# Side-chain changes in a nanobody designed against a ParE-like toxin

The target is a bacterial ParE-like toxin domain-containing protein, and the sequence used here may be just one domain of it. Its site combines a hydrophobic patch on the strands with neighboring helix and loop residues, several of them polar or positively charged.

Target sequence: MKHKTASSFWTCYQRLPLEIRNLADKNFKLLKTDPSYPSLQFKKVGKVWSVRVGSHYRAVATPIEGGFLWIWIGTHAQYDKLL

Starting binder, a 126-residue nanobody (VHH): QVQLVESGGGLVQAGGSLRLSCAASGRVDFIFLMGWYRQAPGKQRELVAAIQFLDKIDYGDFVKGRFTISRGNAKNTVYLQMNSLSVEDTAVYYCAASDFIPPNLESLRESDYNYWGQGTQVTVSS

This is the structural model for those sequences.
């Protein structure tokens, strides 16, 4: 299962508090090992896939051949406006 | 980087139709926003239509249902179908795109597009 990261993701990631960047890194490692891990809530939402990053943040991917392209990370409020 | 190539412009009689196309090429991992702007002589550039990667579409108020933006089958290609053209539609039409997600999705600005095409002339004769 491939996980790739678009430049659009890093632009959003750089705006995050350090604590949230560290948690995103931890959750990405966990996602690669166990995508079904319950706290991740890795699931399809419409045409994209969503994963939780702590209680107030989400990351979004679009499917690609053999995996996912991560395109965005931000607050749940921003996520609601993106979708 | 990313280059935008427009095609489909030209001379058309009032009441007629044109279909513009725009393709993004180069090193493209993700395009969030693609769209069309136009600039008539002596006027400011204005939004015609924009489509986000999740298919949210915005049109300029002057469009009034006459134009339709859509995606092509080819990766990172958009079309603008222009119907019921009038002389007021005469302008240079520019393709624009963004490879990032703007911080304010409710108020997109020209600075939120980081790639612009060279433009294609549309001329509507009476």
């Amino acid at each position: 299962m491939k996980h790739k990261t678009a430049s659009s993701f890093w632009t959003c990631y750089q705006r995050l508090p350090l604590e949230i960047r560290n948690l995103a890194d931890k959750n990405f490692k966990l996602l690669k090992t166990d995508p079904s891990y319950p706290s991740l809530q890795f699931k399809k939402v419409g045409k994209v896939w969503s994963v939780r990053v702590g209680s107030h943040y989400r990351a979004v991917a679009t499917p690609i051949e053999g995996g996912f392209l991560w395109i965005w990370i931000g607050t749940h409020a921003q996520y609601d406006k993106l979708l | 980087q990313v280059q935008l190539v427009e095609s489909g412009g030209g001379l058309v009689q009032a009441g007629g139709s044109l279909r513009l196309s725009c393709a993004a090429s180069g090193r493209v991992d993700f395009i969030f926003l693609m769209g069309w702007y136009r600039q008539a002589p002596g006027k400011q550039r204005e939004l015609v239509a924009a489509i986000q990667f999740l298919d949210k579409i915005d049109y300029g108020d002057f469009v009034k249902g006459r134009f339709t933006i859509s995606r092509g089958n080819a990766k990172n290609t958009v079309y603008l179908q222009m119907n019921s053209l009038s002389v007021e539609d005469t302008a240079v039409y520019y393709c624009a795109a963004s490879d990032f997600i703007p911080p304010n999705l409710e108020s997109l600005r020209e600075s939120d597009y980081n790639y612009w095409g060279q433009g294609t002339q549309v001329t509507v004769s009476s």

Numbering is sequential along each chain and follows no antibody scheme. All structures and binding effects here are model predictions, so experiments could show something different.

At the start, the binder's CDR1 places D29 against target A6, F30 against S8 and I71, and F32 against L82. In CDR2, F53 covers target V48 and I71, L54 meets L83, and D55 forms a salt bridge with K47. In CDR3, I101 rests on target W72 and L82, L105 on L82, and E106 on K81. Each candidate is built from and compared with the best design so far, which I call the parent.

1. With F30V, the binder is expected to bind less tightly. In the parent, this CDR1 phenylalanine lies against target S8 and I71. Valine is also hydrophobic but probably too short to span that gap. The candidate has no reliable pose in which to check this, and the parent stays.

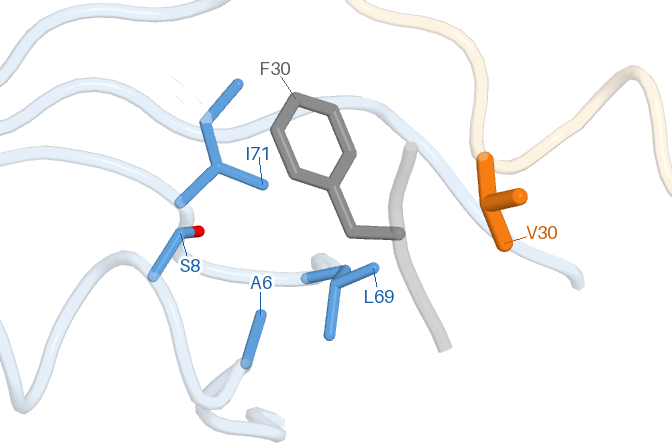
F30V near target A6, S8, L69 and I71, with the old side chain in gray, the new one in orange and target residues in blue. These views use one predicted model apiece and draw its polar contacts as dashes; the description keeps to bonds found in a majority of the models.

2. Under E106K, predicted affinity stays about level. The CDR3 glutamate leans on target K81, whereas the lysine finds no lasting partner. Binder F30 also trades target S8 for T62. You might expect a penalty for putting like charges together, but a flexible lysine can presumably turn toward solvent. The change is not kept.

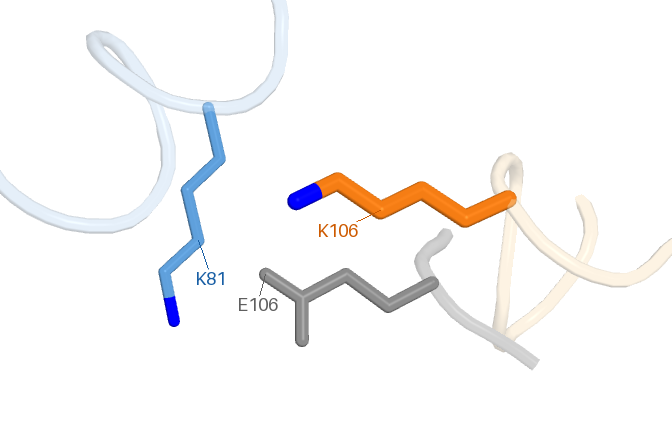
E106K beside target K81.

3. The F53S candidate may well bind far less tightly than the parent, going by the prediction. The CDR2 ring normally covers V48 and I71 on the target's strands. A small, polar serine would likely leave that greasy surface uncovered, and the binder can no longer be placed with confidence. F53 stays.

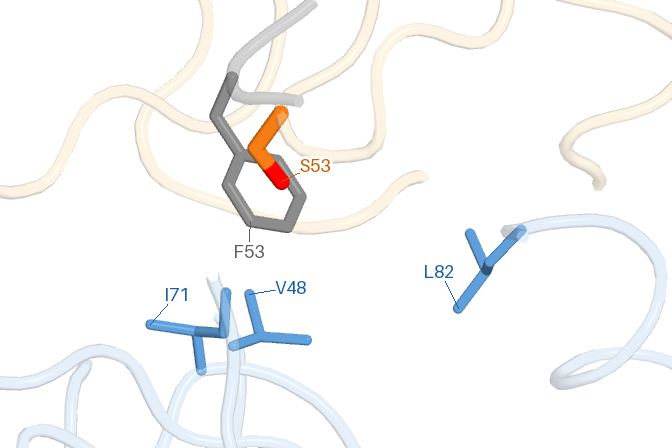
F53S with target V48, I71 and L82.

4. With F53P, binding is expected to be much weaker. Proline also removes the ring from target V48 and I71, and no dependable pose emerges. Its constrained backbone could distort CDR2, but the simplest reading that also covers serine is the loss of a large hydrophobic side chain. The parent is unchanged.

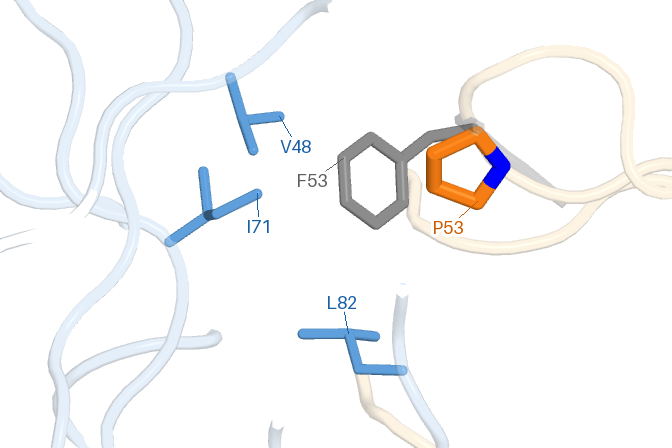
F53P laid onto the parent's pose, with target V48, I71 and L82.

5. Under Q52R, computed affinity moves upward. The CDR2 glutamine has no stable contact with the target, and the arginine only grazes target K81. A glancing approach between positive side chains does not explain the gain. Q52R is carried forward in the new parent.

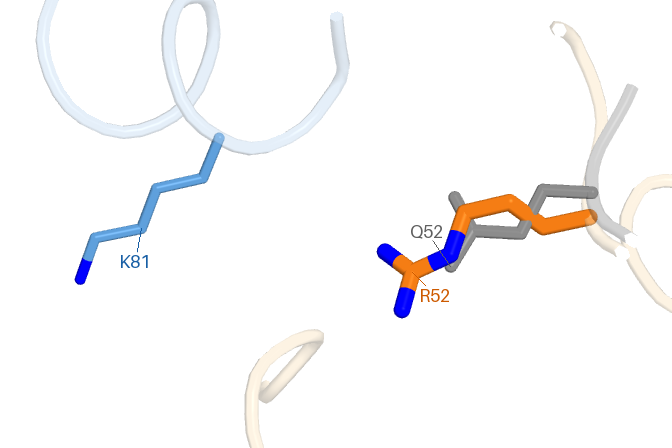
Q52R beside target K81.

6. The L54W candidate is predicted to hold the target less tightly than the parent. Leucine in this CDR2 position touches target V48 and L83, and tryptophan extends to I71 and L82 as well. Binder D29 gains a hydrogen bond to the backbone of target S7, but binder F53 leaves I71 for T62. The bulky indole seems to displace its neighbor, which may outweigh the added contacts. L54 stays.

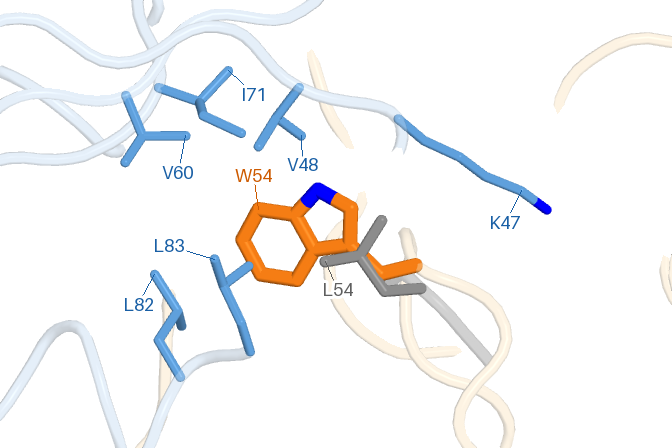
L54W among target K47, V48, V60, I71, L82 and L83.

7. With F30Y, the binder is expected to bind less tightly. The parent's phenylalanine sits on target I71, and tyrosine adds only a hydroxyl at the ring's tip. That group may be cramped or costly to bury, though the candidate's pose is too uncertain to say. The change is dropped.

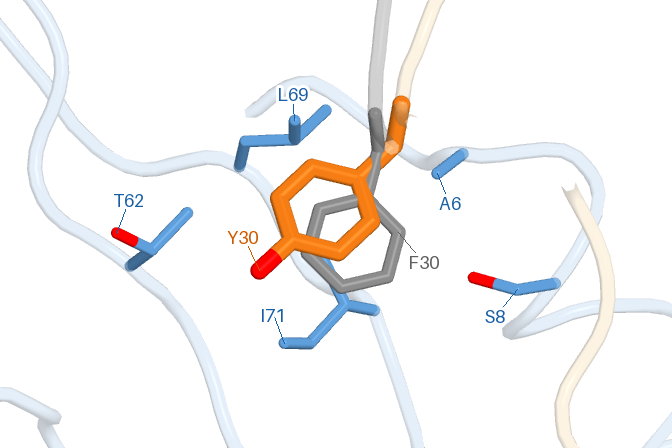
F30Y with target A6, S8, T62, L69 and I71.

8. Under I101V, modelled affinity hardly moves. The CDR3 isoleucine touches target S8, W72 and L82, while valine, one carbon smaller, retains only W72. This suggests that a compact, branched side chain against W72 does much of the job here. The parent keeps I101.

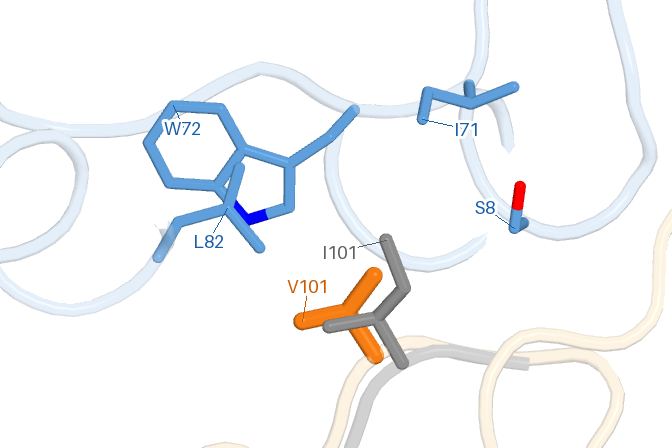
I101V with target S8, I71, W72 and L82.

9. The S107T candidate may well bind more tightly than the parent, according to the model. Neither serine nor threonine at this CDR3 position makes steady contact with the target, although binder F53 picks up target T62. An indirect effect on loop shape is possible, but the contacts do not settle the cause. S107T joins Q52R in the parent.

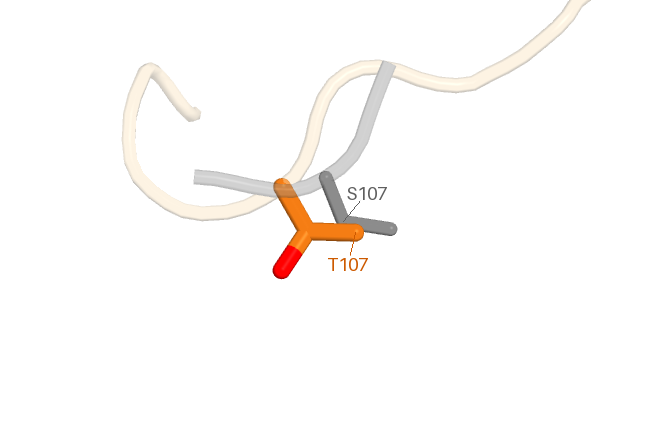
S107T, with no target residue close enough to be drawn.

10. With D55T, the binder is expected to bind far less tightly. The CDR2 aspartate forms a salt bridge with K47 in a target loop. Neutral threonine cannot replace that charge pairing, which plausibly helps position CDR2, and the candidate yields no trustworthy pose. D55 stays.

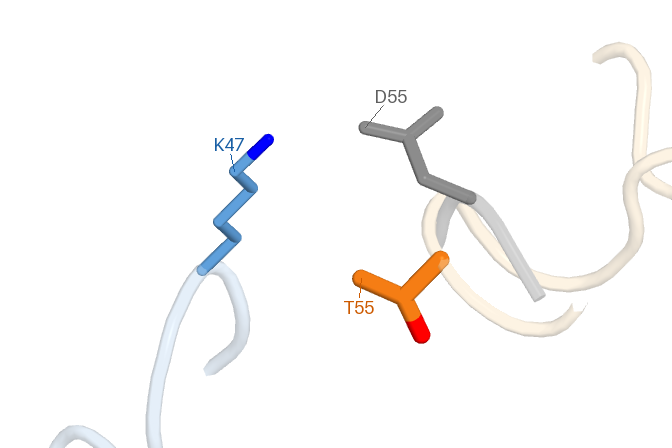
D55T beside target K47.

11. Under F30Y, now on the parent carrying S107T, predicted affinity falls sharply. F30 still rests on target I71, and the tyrosine version again cannot be placed reliably. The same direction in both backgrounds suggests that the hydroxyl suits this spot poorly. The parent stands.

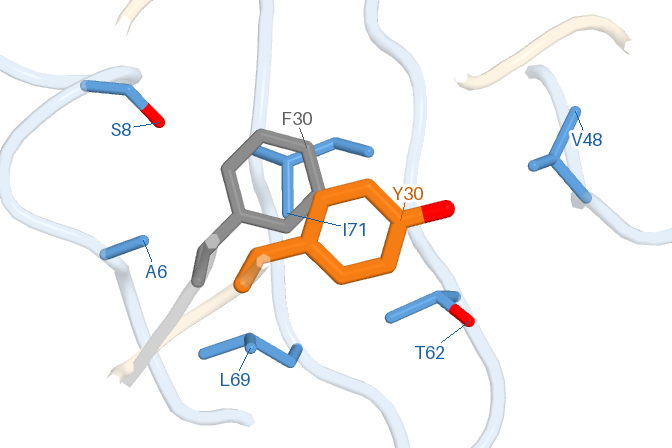
F30Y among target A6, S8, V48, T62, L69 and I71.

12. The F30M candidate is predicted to bind much more weakly than the parent. Methionine offers target I71 a flexible hydrophobic chain in place of a flat ring, and its binding pose is uncertain. Together with valine and tyrosine, this points to a need for both the shape and the nonpolar character of phenylalanine. F30 stays.

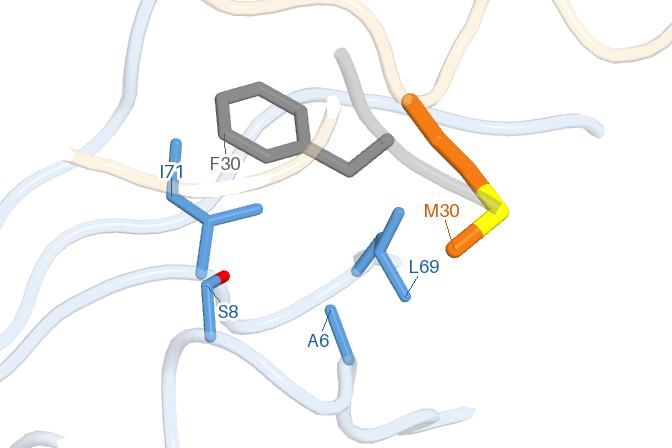
F30M with target A6, S8, L69 and I71.

13. With F100Q, the binder is expected to bind more tightly. The CDR3 phenylalanine only brushes target S8, whereas glutamine hydrogen-bonds to S7 and T11 on the same helix. The backbone of binder I101 also gains a hydrogen bond to target R15. An amide, able to donate and accept hydrogen bonds, appears to match this hydroxyl-rich surface better than a ring. F100Q is carried forward.

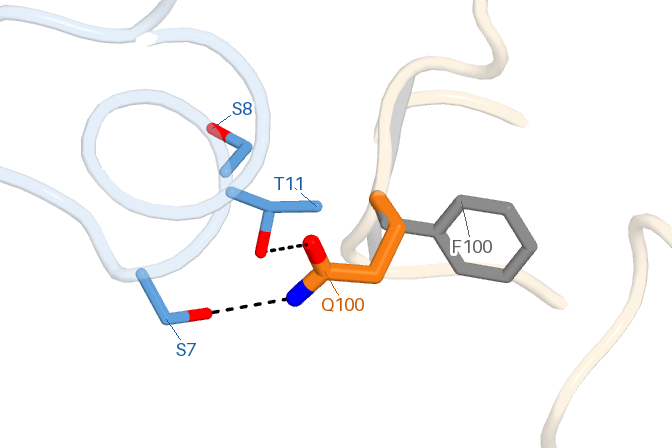
F100Q with target S7, S8 and T11.

14. Under P103N, computed affinity is essentially unchanged. Both proline and asparagine at this CDR3 position lie against target R15, though the hydrogen bond from the binder's I101 backbone to R15 disappears. Either that bond contributes little or the asparagine compensates for it. The parent keeps P103.

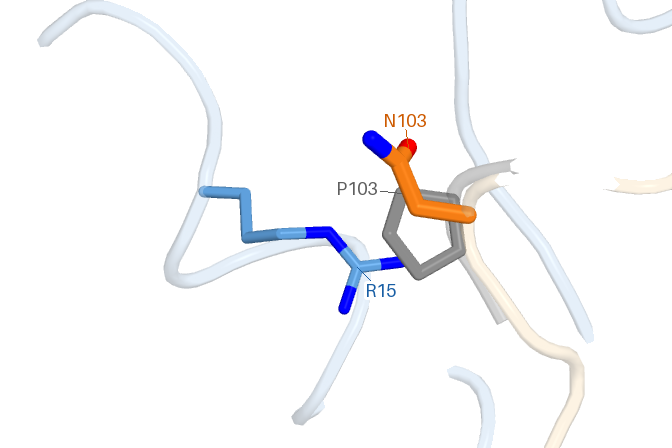
P103N beside target R15.

15. The I101Y candidate may well bind far less tightly than the parent, as modelled. Tyrosine still reaches target W72 and L82 but loses S8 and the backbone hydrogen bond to R15. Binder P103 also comes off target R15, and L105 off L82. Meanwhile, CDR1 makes new contacts: D29 with the backbone of target S7, F30 with T62, and F32 with S8. The large ring probably pries CDR3 away and shifts the binder. I101 stays.

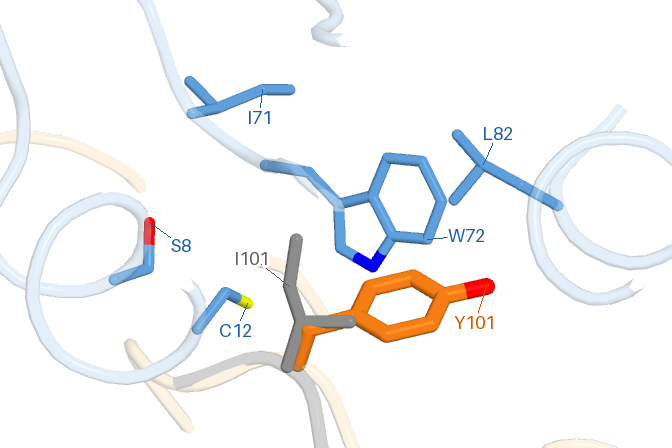
I101Y among target S8, C12, I71, W72 and L82.

16. With L54W on the current parent, binding is expected to weaken. Leucine here touches target K47, V48 and L83, while tryptophan gives up K47 and adds I71 and L82. Binder F53 again loses target I71, and the binder's I101 backbone loses its hydrogen bond to target R15. The repeat supports the idea that tryptophan competes with F53 for space. The change is dropped.

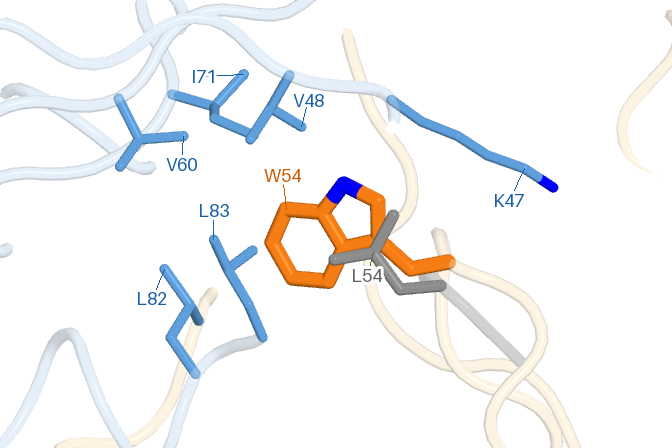
L54W with target K47, V48, V60, I71, L82 and L83.

The best design overall carries Q52R, S107T and F100Q. It is predicted to bind far better than the start, and its interface is modelled with confidence.

Final sequence: QVQLVESGGGLVQAGGSLRLSCAASGRVDFIFLMGWYRQAPGKQRELVAAIRFLDKIDYGDFVKGRFTISRGNAKNTVYLQMNSLSVEDTAVYYCAASDQIPPNLETLRESDYNYWGQGTQVTVSS

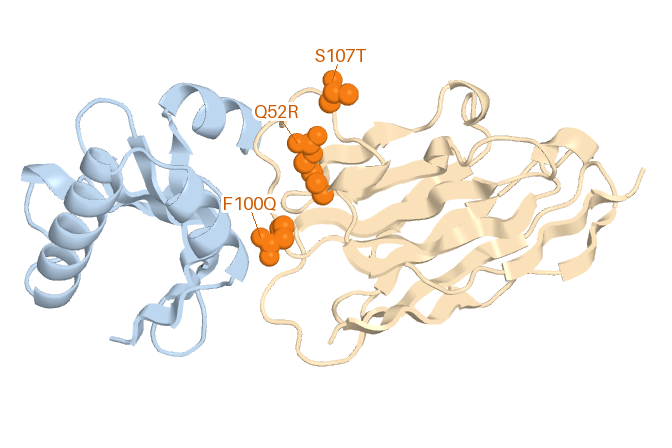
The whole final complex, with the target in pale blue, the binder in pale orange and the side chains that differ from the start as orange spheres.

For this target, the predictions favor a closely fitted hydrophobic center. That means phenylalanine at binder position 30 against target I71, phenylalanine at 53 across V48 and I71, and leucine at 54 beside V48 and L83. Binder position 101 needs a compact, branched side chain on target W72, with isoleucine and valine about equal, while binder L105 lies against target K81 and L82.

Around that center, they favor polar partners: glutamine at binder position 100 for target S7 and T11, and aspartate at 55, although its earlier salt bridge to target K47 is not seen in the final model. Arginine at 52 and threonine at 107 are preferred for reasons the contacts leave unclear. Binder positions 103 and 106 each tolerate the one alternative tried, though E106 is changed only in the starting design and forms a salt bridge with target K81 in the final one.

The predictions argue against replacing the binder's rings at 30 or 53, even with tyrosine at 30, against removing the charge at 55, and against putting large aromatics at 54 or 101, where extra bulk appears to cost neighboring residues their contacts.